Engineer: The target is protein ninG: MQKLRRRRCKICREWFHPKYSNIWWCCPEHGAELAIRRINKEKEKVLAKRKKEQREKEIKAKDKLKARKLAVKPLSYFTKQAQTAFNAFIRERDKDEPCISCGRFHEGQYHAGHYRTTGANPELRFDEDNCHKQCAPCNNHLSGNIENYTPRLIEKIGQERFDRLMGSHELPKWKREDYERVRDHYRKKLKELKDVH

The starting nanobody, numbered sequentially along its chain: EVQLVESGGGVVQPGGSLRLSCAASGSIAGANFMAWYRQAPGKQRELVALIFRGGKTYSADSVKGRFTISRVNAKDTVYLQMNSLRPEDTALYYCYMFRQSGGDNKDYWGQGTLVTVSS

The predicted pose of the binder on its target:
Amino acid sequence: MQKLRRRRCKICREWFHPKYSNIWWCCPEHGAELAIRRINKEKEKVLAKRKKEQREKEIKAKDKLKARKLAVKPLSYFTKQAQTAFNAFIRERDKDEPCISCGRFHEGQYHAGHYRTTGANPELRFDEDNCHKQCAPCNNHLSGNIENYTPRLIEKIGQERFDRLMGSHELPKWKREDYERVRDHYRKKLKELKDVH
Amino acid sequence: EVQLVESGGGVVQPGGSLRLSCAASGSIAGANFMAWYRQAPGKQRELVALIFRGGKTYSADSVKGRFTISRVNAKDTVYLQMNSLRPEDTALYYCYMFRQSGGDNKDYWGQGTLVTVSS
């Protein structure tokens, strides 16, 4: 006839002889304490599960809202994103060069100055030969200081590329996806330029 | 609209000189620059010389020291003085005007005048 073996109380760790096989406490006080611990552990588990589920729900809601906002944006929103990415690339490409027009280094903010204007020449908006680092005074000056821009541009890109730039160009018919490709392309190029150093 | 008409082209021996003229039907004083381009058969049109509103000039390396661009705003006329001509200068020479106003820019091209340099 086998009696139940001694086991350690889960509260005080003292040896005792359990009356039943499912008893892990040596006295009623420790029995109550163990029951409280089980309840609290189960509450913590339920709370952790609810917190995880709420976090997942919030992430899904954010993603859905983001997609809806993008779907109603006008084409000009995507054009601006592409222009911002392109202009940032131009400034980084030319960071160690002076202003293309005045030939001086400045401590202020530089612009990505287009030689042929994007209003009149939308096909040249993202043409890398058409855009160079330019200080704010030269960029904001009437005609973009073209008298000084022109000879320095020809010296920088060469006459063949300048002659191409001044030639005839077909107007693009770009969609949202085209501007997104340009944006992503120049964001990647910018990252690659910065990662070399 | 502004029309540009070139004249003064012709046949000349190597080492000779020619003066090209470009008469505009409207004012050139407001143009950002005036220029001469040239195109030989089968080749891309190339810049020869530029003159800016303020009078500053630029010439391509291939013609530097030999060709001089000038302008007379009162006559609405642009000139190209061509000295020490070479066979490789043989081309159709175009007058060009670039005007930028209010975010617009416009290109005006002449019909061209032929210059042939040969013995």

Analyst: All structures and outcomes here are computed predictions, not measurements.

Engineer: True or false: the N105→A variant, in CDR3, would outperform the starting design.

Analyst: True, by a large predicted margin. N105 hydrogen-bonds to target N121, whereas alanine only grazes target T117 and A120. Elsewhere, binder F33 and F52 reach target I146, and binder Q100 bonds to the target's Y115 backbone, though F52 leaves target P151. A small nonpolar residue may let the loop settle better. This becomes the baseline.

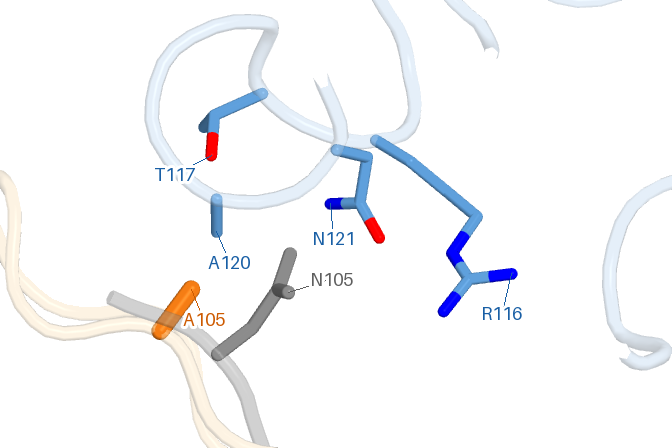
N105→A near target T117, A120 and N121, with the old side chain gray, the new orange and target residues blue. Throughout, dashed lines are the polar contacts of just the one model drawn; only those that persist from model to model count as bonds in the text.

Engineer: If Q100→Y were made in CDR3, would the binder lose grip?

Analyst: Yes, its predicted grip loosens sharply. Q100 hydrogen-bonds to the backbone of target Y115 and T117, and the tyrosine variant finds no reliable placement. A rigid ring probably cannot reproduce those bonds.

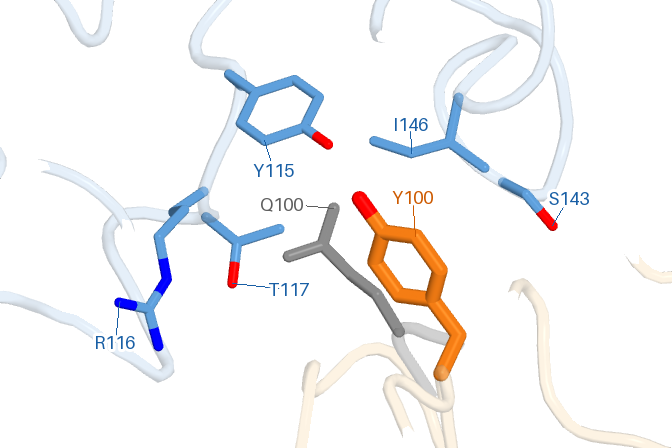
Q100→Y near target Y115 and T117.

Engineer: Does binding survive Y96→L with F98→Q, both in CDR3?

Analyst: No, predicted binding weakens greatly, leaving the docking uncertain. Both original rings rest against target M166, and F98 also meets target I146. Losing aromatic cover over these hydrophobic residues is a plausible cause, but neither mutation can be singled out.

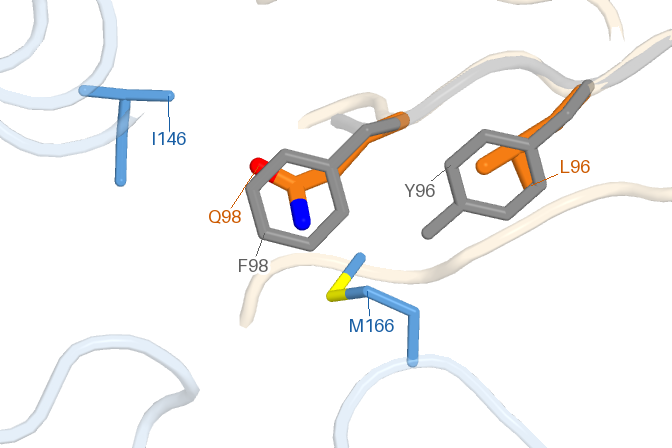
Y96→L and F98→Q laid onto the earlier pose, near target I146 and M166.

Engineer: Will R99→I with Q100→R let the binder engage more strongly?

Analyst: Yes, more strongly in the prediction. CDR3 position 99 has no lasting target contact either way. R100 hydrogen-bonds to the backbone of target H114 and Y115, lies against target T117 and S143, and bonds to S143 through its own backbone. Binder F98 loses target M166. Arginine's reach suits backbone carbonyls, though the gain belongs to the pair. Both join the baseline.

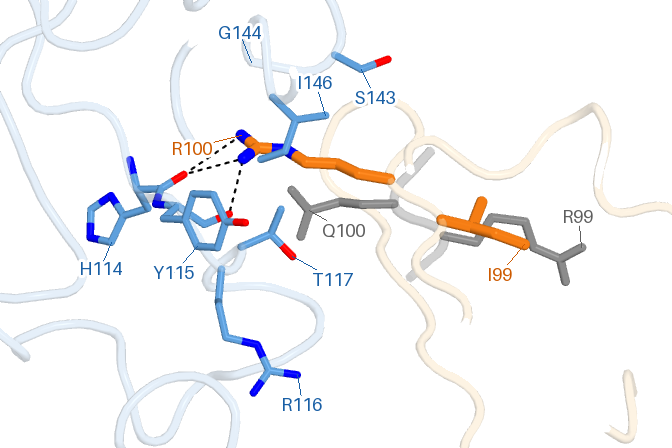
R99→I and Q100→R near target H114, Y115, T117 and S143.

Engineer: Does the K56→R variant, in CDR2, bind more tightly than the baseline?

Analyst: No, predicted binding is essentially unchanged. Lysine only brushes target E147 and N148, while arginine forms a salt bridge and a hydrogen bond with E147. Competition from water may offset their value. K56 stays.

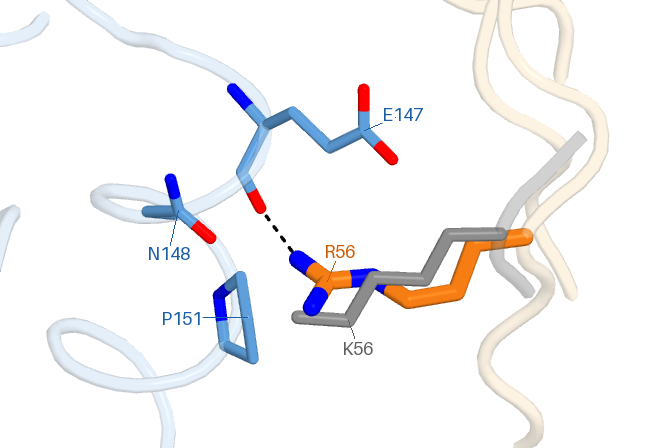
K56→R near target E147 and N148.

Engineer: Is the R100→K variant a stronger binder?

Analyst: No, it is predicted to be far weaker, with no dependable binding geometry. Lysine keeps the charge but lacks the broad guanidinium group, which likely lets arginine span the backbone of target H114 and Y115.

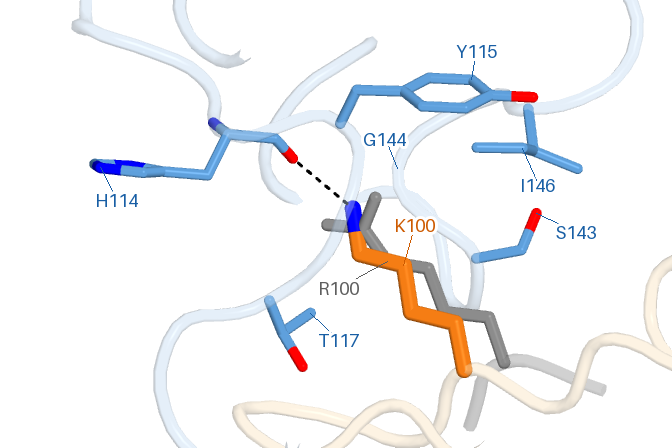
R100→K near target H114, Y115 and S143.

Engineer: True or false: Y58→A with D104→T would outperform the baseline.

Analyst: False, it is predicted to underperform badly, and its position on the target is unresolved. Y58 in CDR2 covers target I154, while D104 in CDR3 only skims target T117. Removing the ring may be the costlier change, but this pair cannot show that.

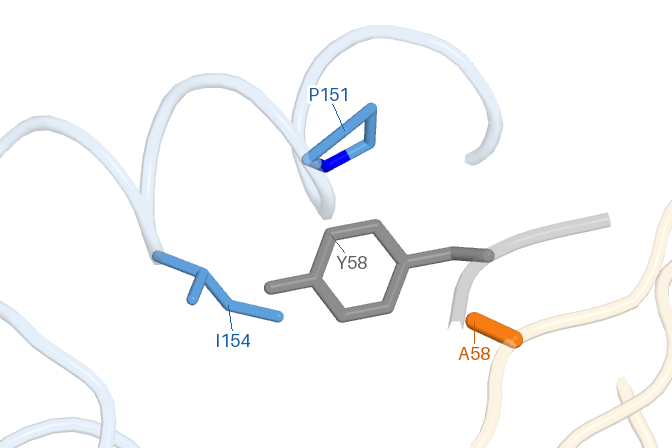
Y58→A near target P151 and I154.

Engineer: With F98→R and A105→L, would the binder lose grip?

Analyst: Yes, the modelled grip loosens drastically, and no clear arrangement emerges. F98 sits against target I146, and A105 lightly meets target T117 and A120. A charge beside I146 could be unfavorable, though either mutation might be responsible.

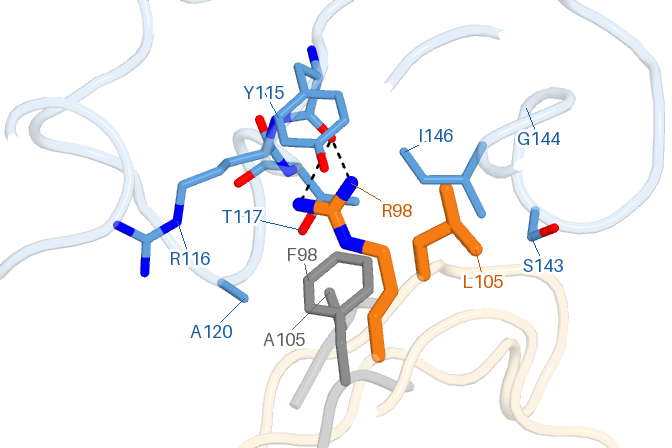
F98→R and A105→L near target T117, A120 and I146.

Engineer: Does binding survive F52→Y in CDR2 intact?

Analyst: No, it is predicted to weaken severely, with no trustworthy docking. Phenylalanine lies against target E147 and T150. The added hydroxyl may crowd that surface or lack a bonding partner.

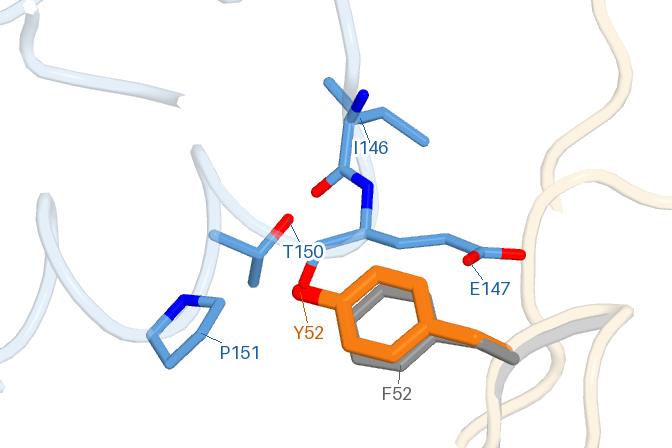
F52→Y laid onto the earlier pose, near target E147 and T150.

Engineer: Will N32→H in CDR1 strengthen engagement?

Analyst: No, predicted engagement is much weaker. Histidine keeps asparagine's contact with target I146 and adds target S143. In the framework, binder L47 gains target F162, but binder Q44 loses target E160 and D163. The larger residue may tilt the binder.

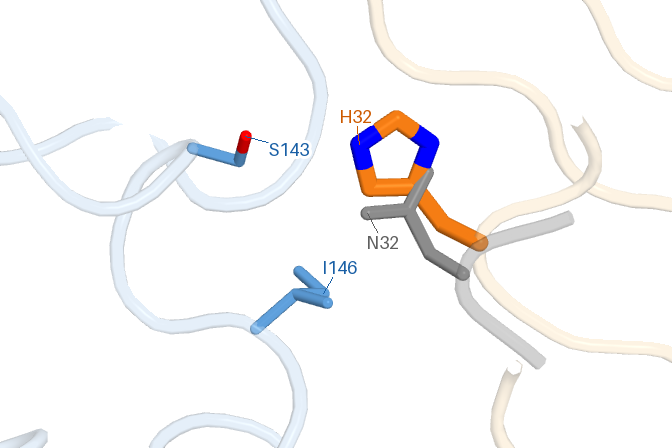
N32→H near target S143 and I146.

Engineer: Does A105→L alone bind more tightly than the baseline?

Analyst: Yes, it is predicted to bind more tightly. Where alanine hardly reaches the target, leucine nestles against its R116 and A120, presumably filling spare room. Binder F52, F98 and R100 also gain target P151, M166 and I146, respectively. This points to F98→R as the problem in the earlier pair. L105 enters the baseline.

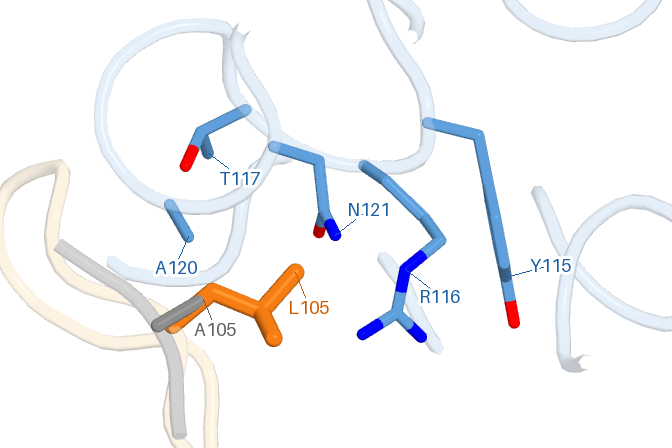
A105→L near target R116 and A120.

Engineer: Is the Y58→F variant a stronger binder?

Analyst: No, it is expected to bind about as well. Either ring covers target I154, so the hydroxyl seems dispensable. Binder F33 and R100 slip off target I146 without evident cost. Y58 stays.

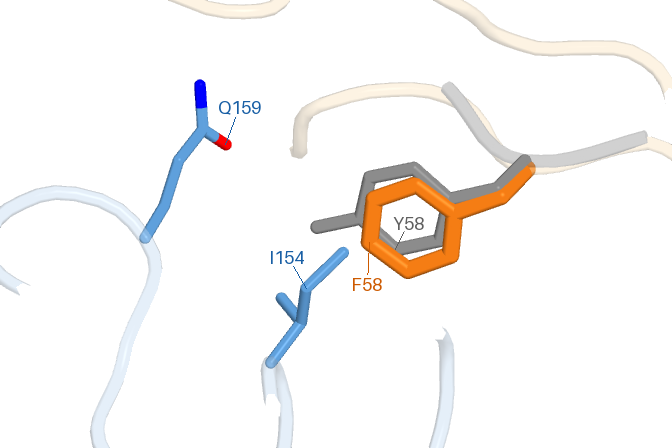
Y58→F near target I154.

Engineer: True or false: N32→Q would outperform the baseline.

Analyst: False, the prediction is far worse. Glutamine still touches target I146, and binder D104 gains target T117 and A120. However, binder R100 loses its backbone bonds to target H114 and Y115 and its contact with T117. As with histidine, extra size here seems to disturb contacts elsewhere.

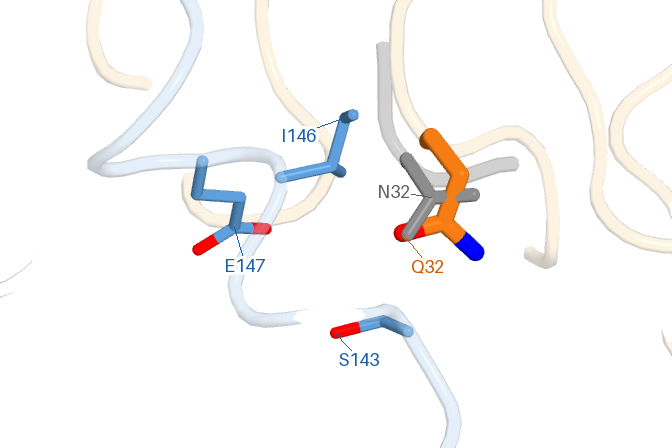
N32→Q near target S143 and I146.

Engineer: Would F52→Y together with L105→M cost the binder grip?

Analyst: Yes, its predicted grip loosens. Tyrosine keeps target T150 and P151 but loses E147. Methionine keeps target R116 while trading A120 for T117. Tyrosine's earlier result makes it the likelier cause.

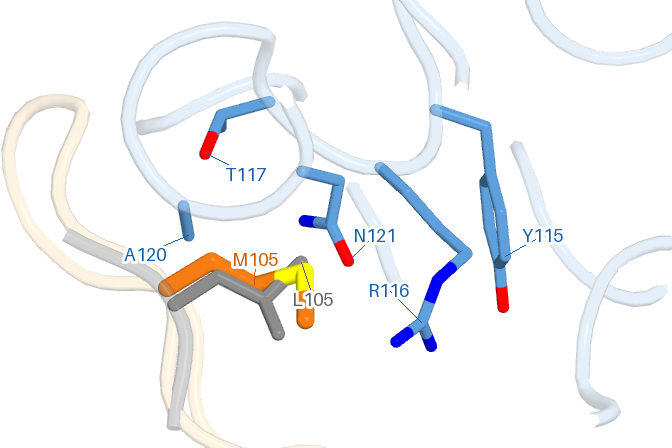
L105→M near target R116, T117 and A120.

Engineer: Does binding survive L105→M alone?

Analyst: Yes, intact in the prediction, though no better. The same trade of target A120 for T117 occurs, so either nonpolar chain seems to fit, and the preceding loss probably comes from F52→Y. L105 stays.

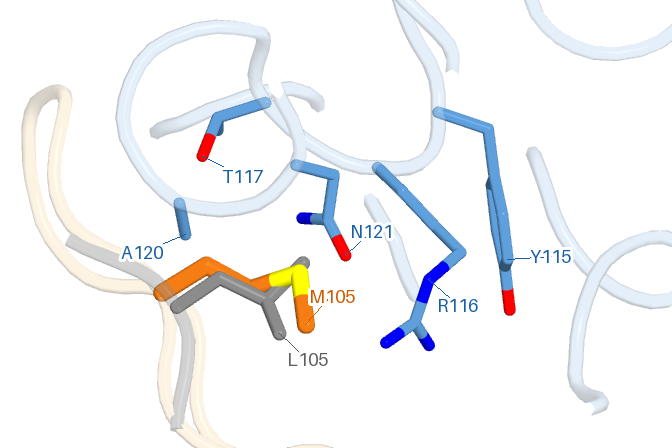
L105→M alone near target R116, T117 and A120.

Engineer: Will Y96→W with S101→F, both in CDR3, strengthen engagement?

Analyst: No, modelled engagement falls steeply, and the binder shifts. Y96 hydrogen-bonds to target R116 and touches M166, whereas tryptophan meets target F162. Neither residue at 101 holds a target contact. Binder F33 moves from target I146 to E147 and T150, binder Y37 bonds to target Q159, and binder Q44 loses target E160 and D163. Tryptophan's bulk may drive the shift, but its effect is not isolated.

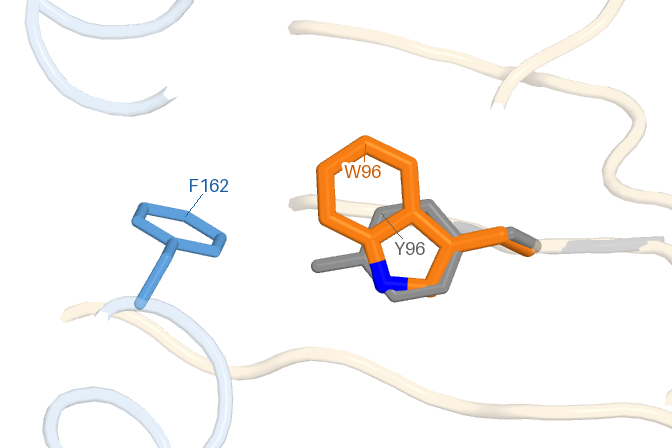
Y96→W near target F162, with the old binder laid onto the new pose.

Engineer: Does R100→Y with G102→D bind more tightly than the baseline?

Analyst: No, predicted binding is far weaker, with no convincing placement. R100 bonds to the backbone of target H114, Y115 and S143, while G102 in CDR3 has no persistent contact. Losing those bonds could suffice, though replacing glycine may also restrict the loop.

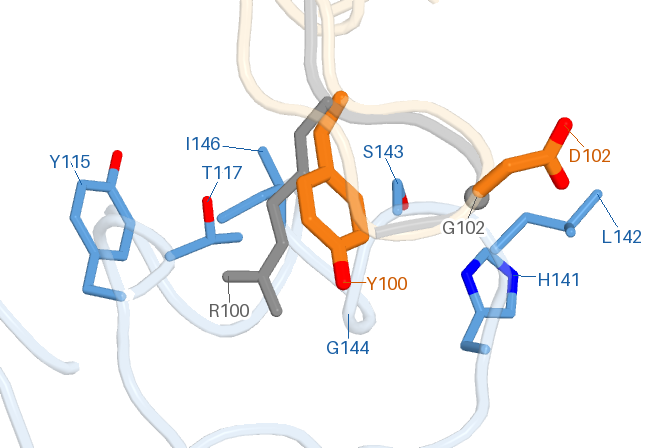
R100→Y and G102→D laid onto the earlier pose, near target Y115, T117 and S143.

Engineer: Is R100→I with S101→T a stronger binder?

Analyst: No, it is predicted to be much weaker, and where it sits is unclear. Isoleucine's side chain cannot donate arginine's hydrogen bonds to the target backbone. S101 has no regular target contact, but threonine's effect cannot be separated.

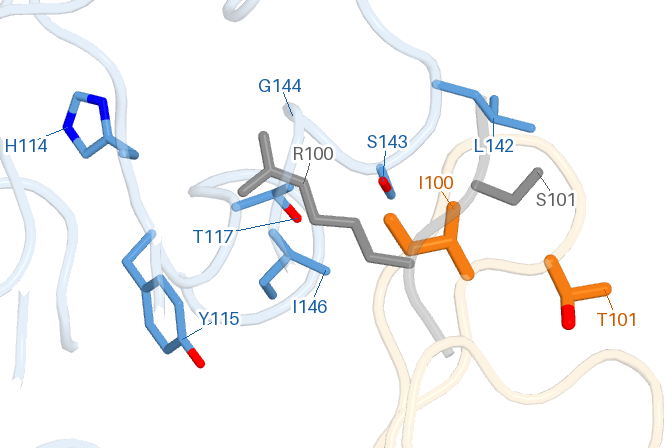
R100→I and S101→T near target H114, Y115 and S143.

Engineer: Which design comes out best overall?

Analyst: The one carrying R99→I, Q100→R and N105→L, with a confidently modelled interface and far better predicted binding than the start: EVQLVESGGGVVQPGGSLRLSCAASGSIAGANFMAWYRQAPGKQRELVALIFRGGKTYSADSVKGRFTISRVNAKDTVYLQMNSLRPEDTALYYCYMFIRSGGDLKDYWGQGTLVTVSS

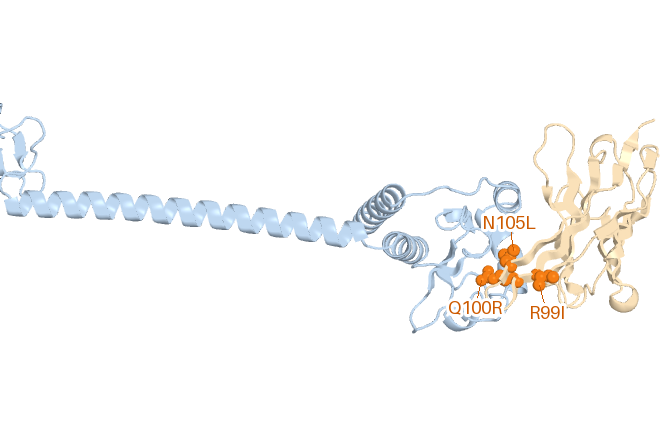
The final complex, with the target pale blue, the binder pale orange and side chains that differ from the start as orange spheres.

Engineer: What does this target want from a binder?

Analyst: The predictions favor arginine at binder position 100, bonding to the target's backbone at H114, Y115 and S143, and leucine or methionine at 105 against target R116. They favor aromatic rings along the target's helical surface: F52 at T150 and P151, tyrosine or phenylalanine at 58 over I154, and Y96 and F98 at M166, with F98 also meeting I146. Compact N32 suits the space beside target I146. Binder D107 pairs with target R116, and framework Q44 and L47 contact target D163, though none of these was varied.

The predictions disfavor larger residues at 32, a hydroxyl at 52, lysine or tyrosine at 100, and probably polar or charged replacements at 98. They also give no reward for simply adding a salt bridge at 56.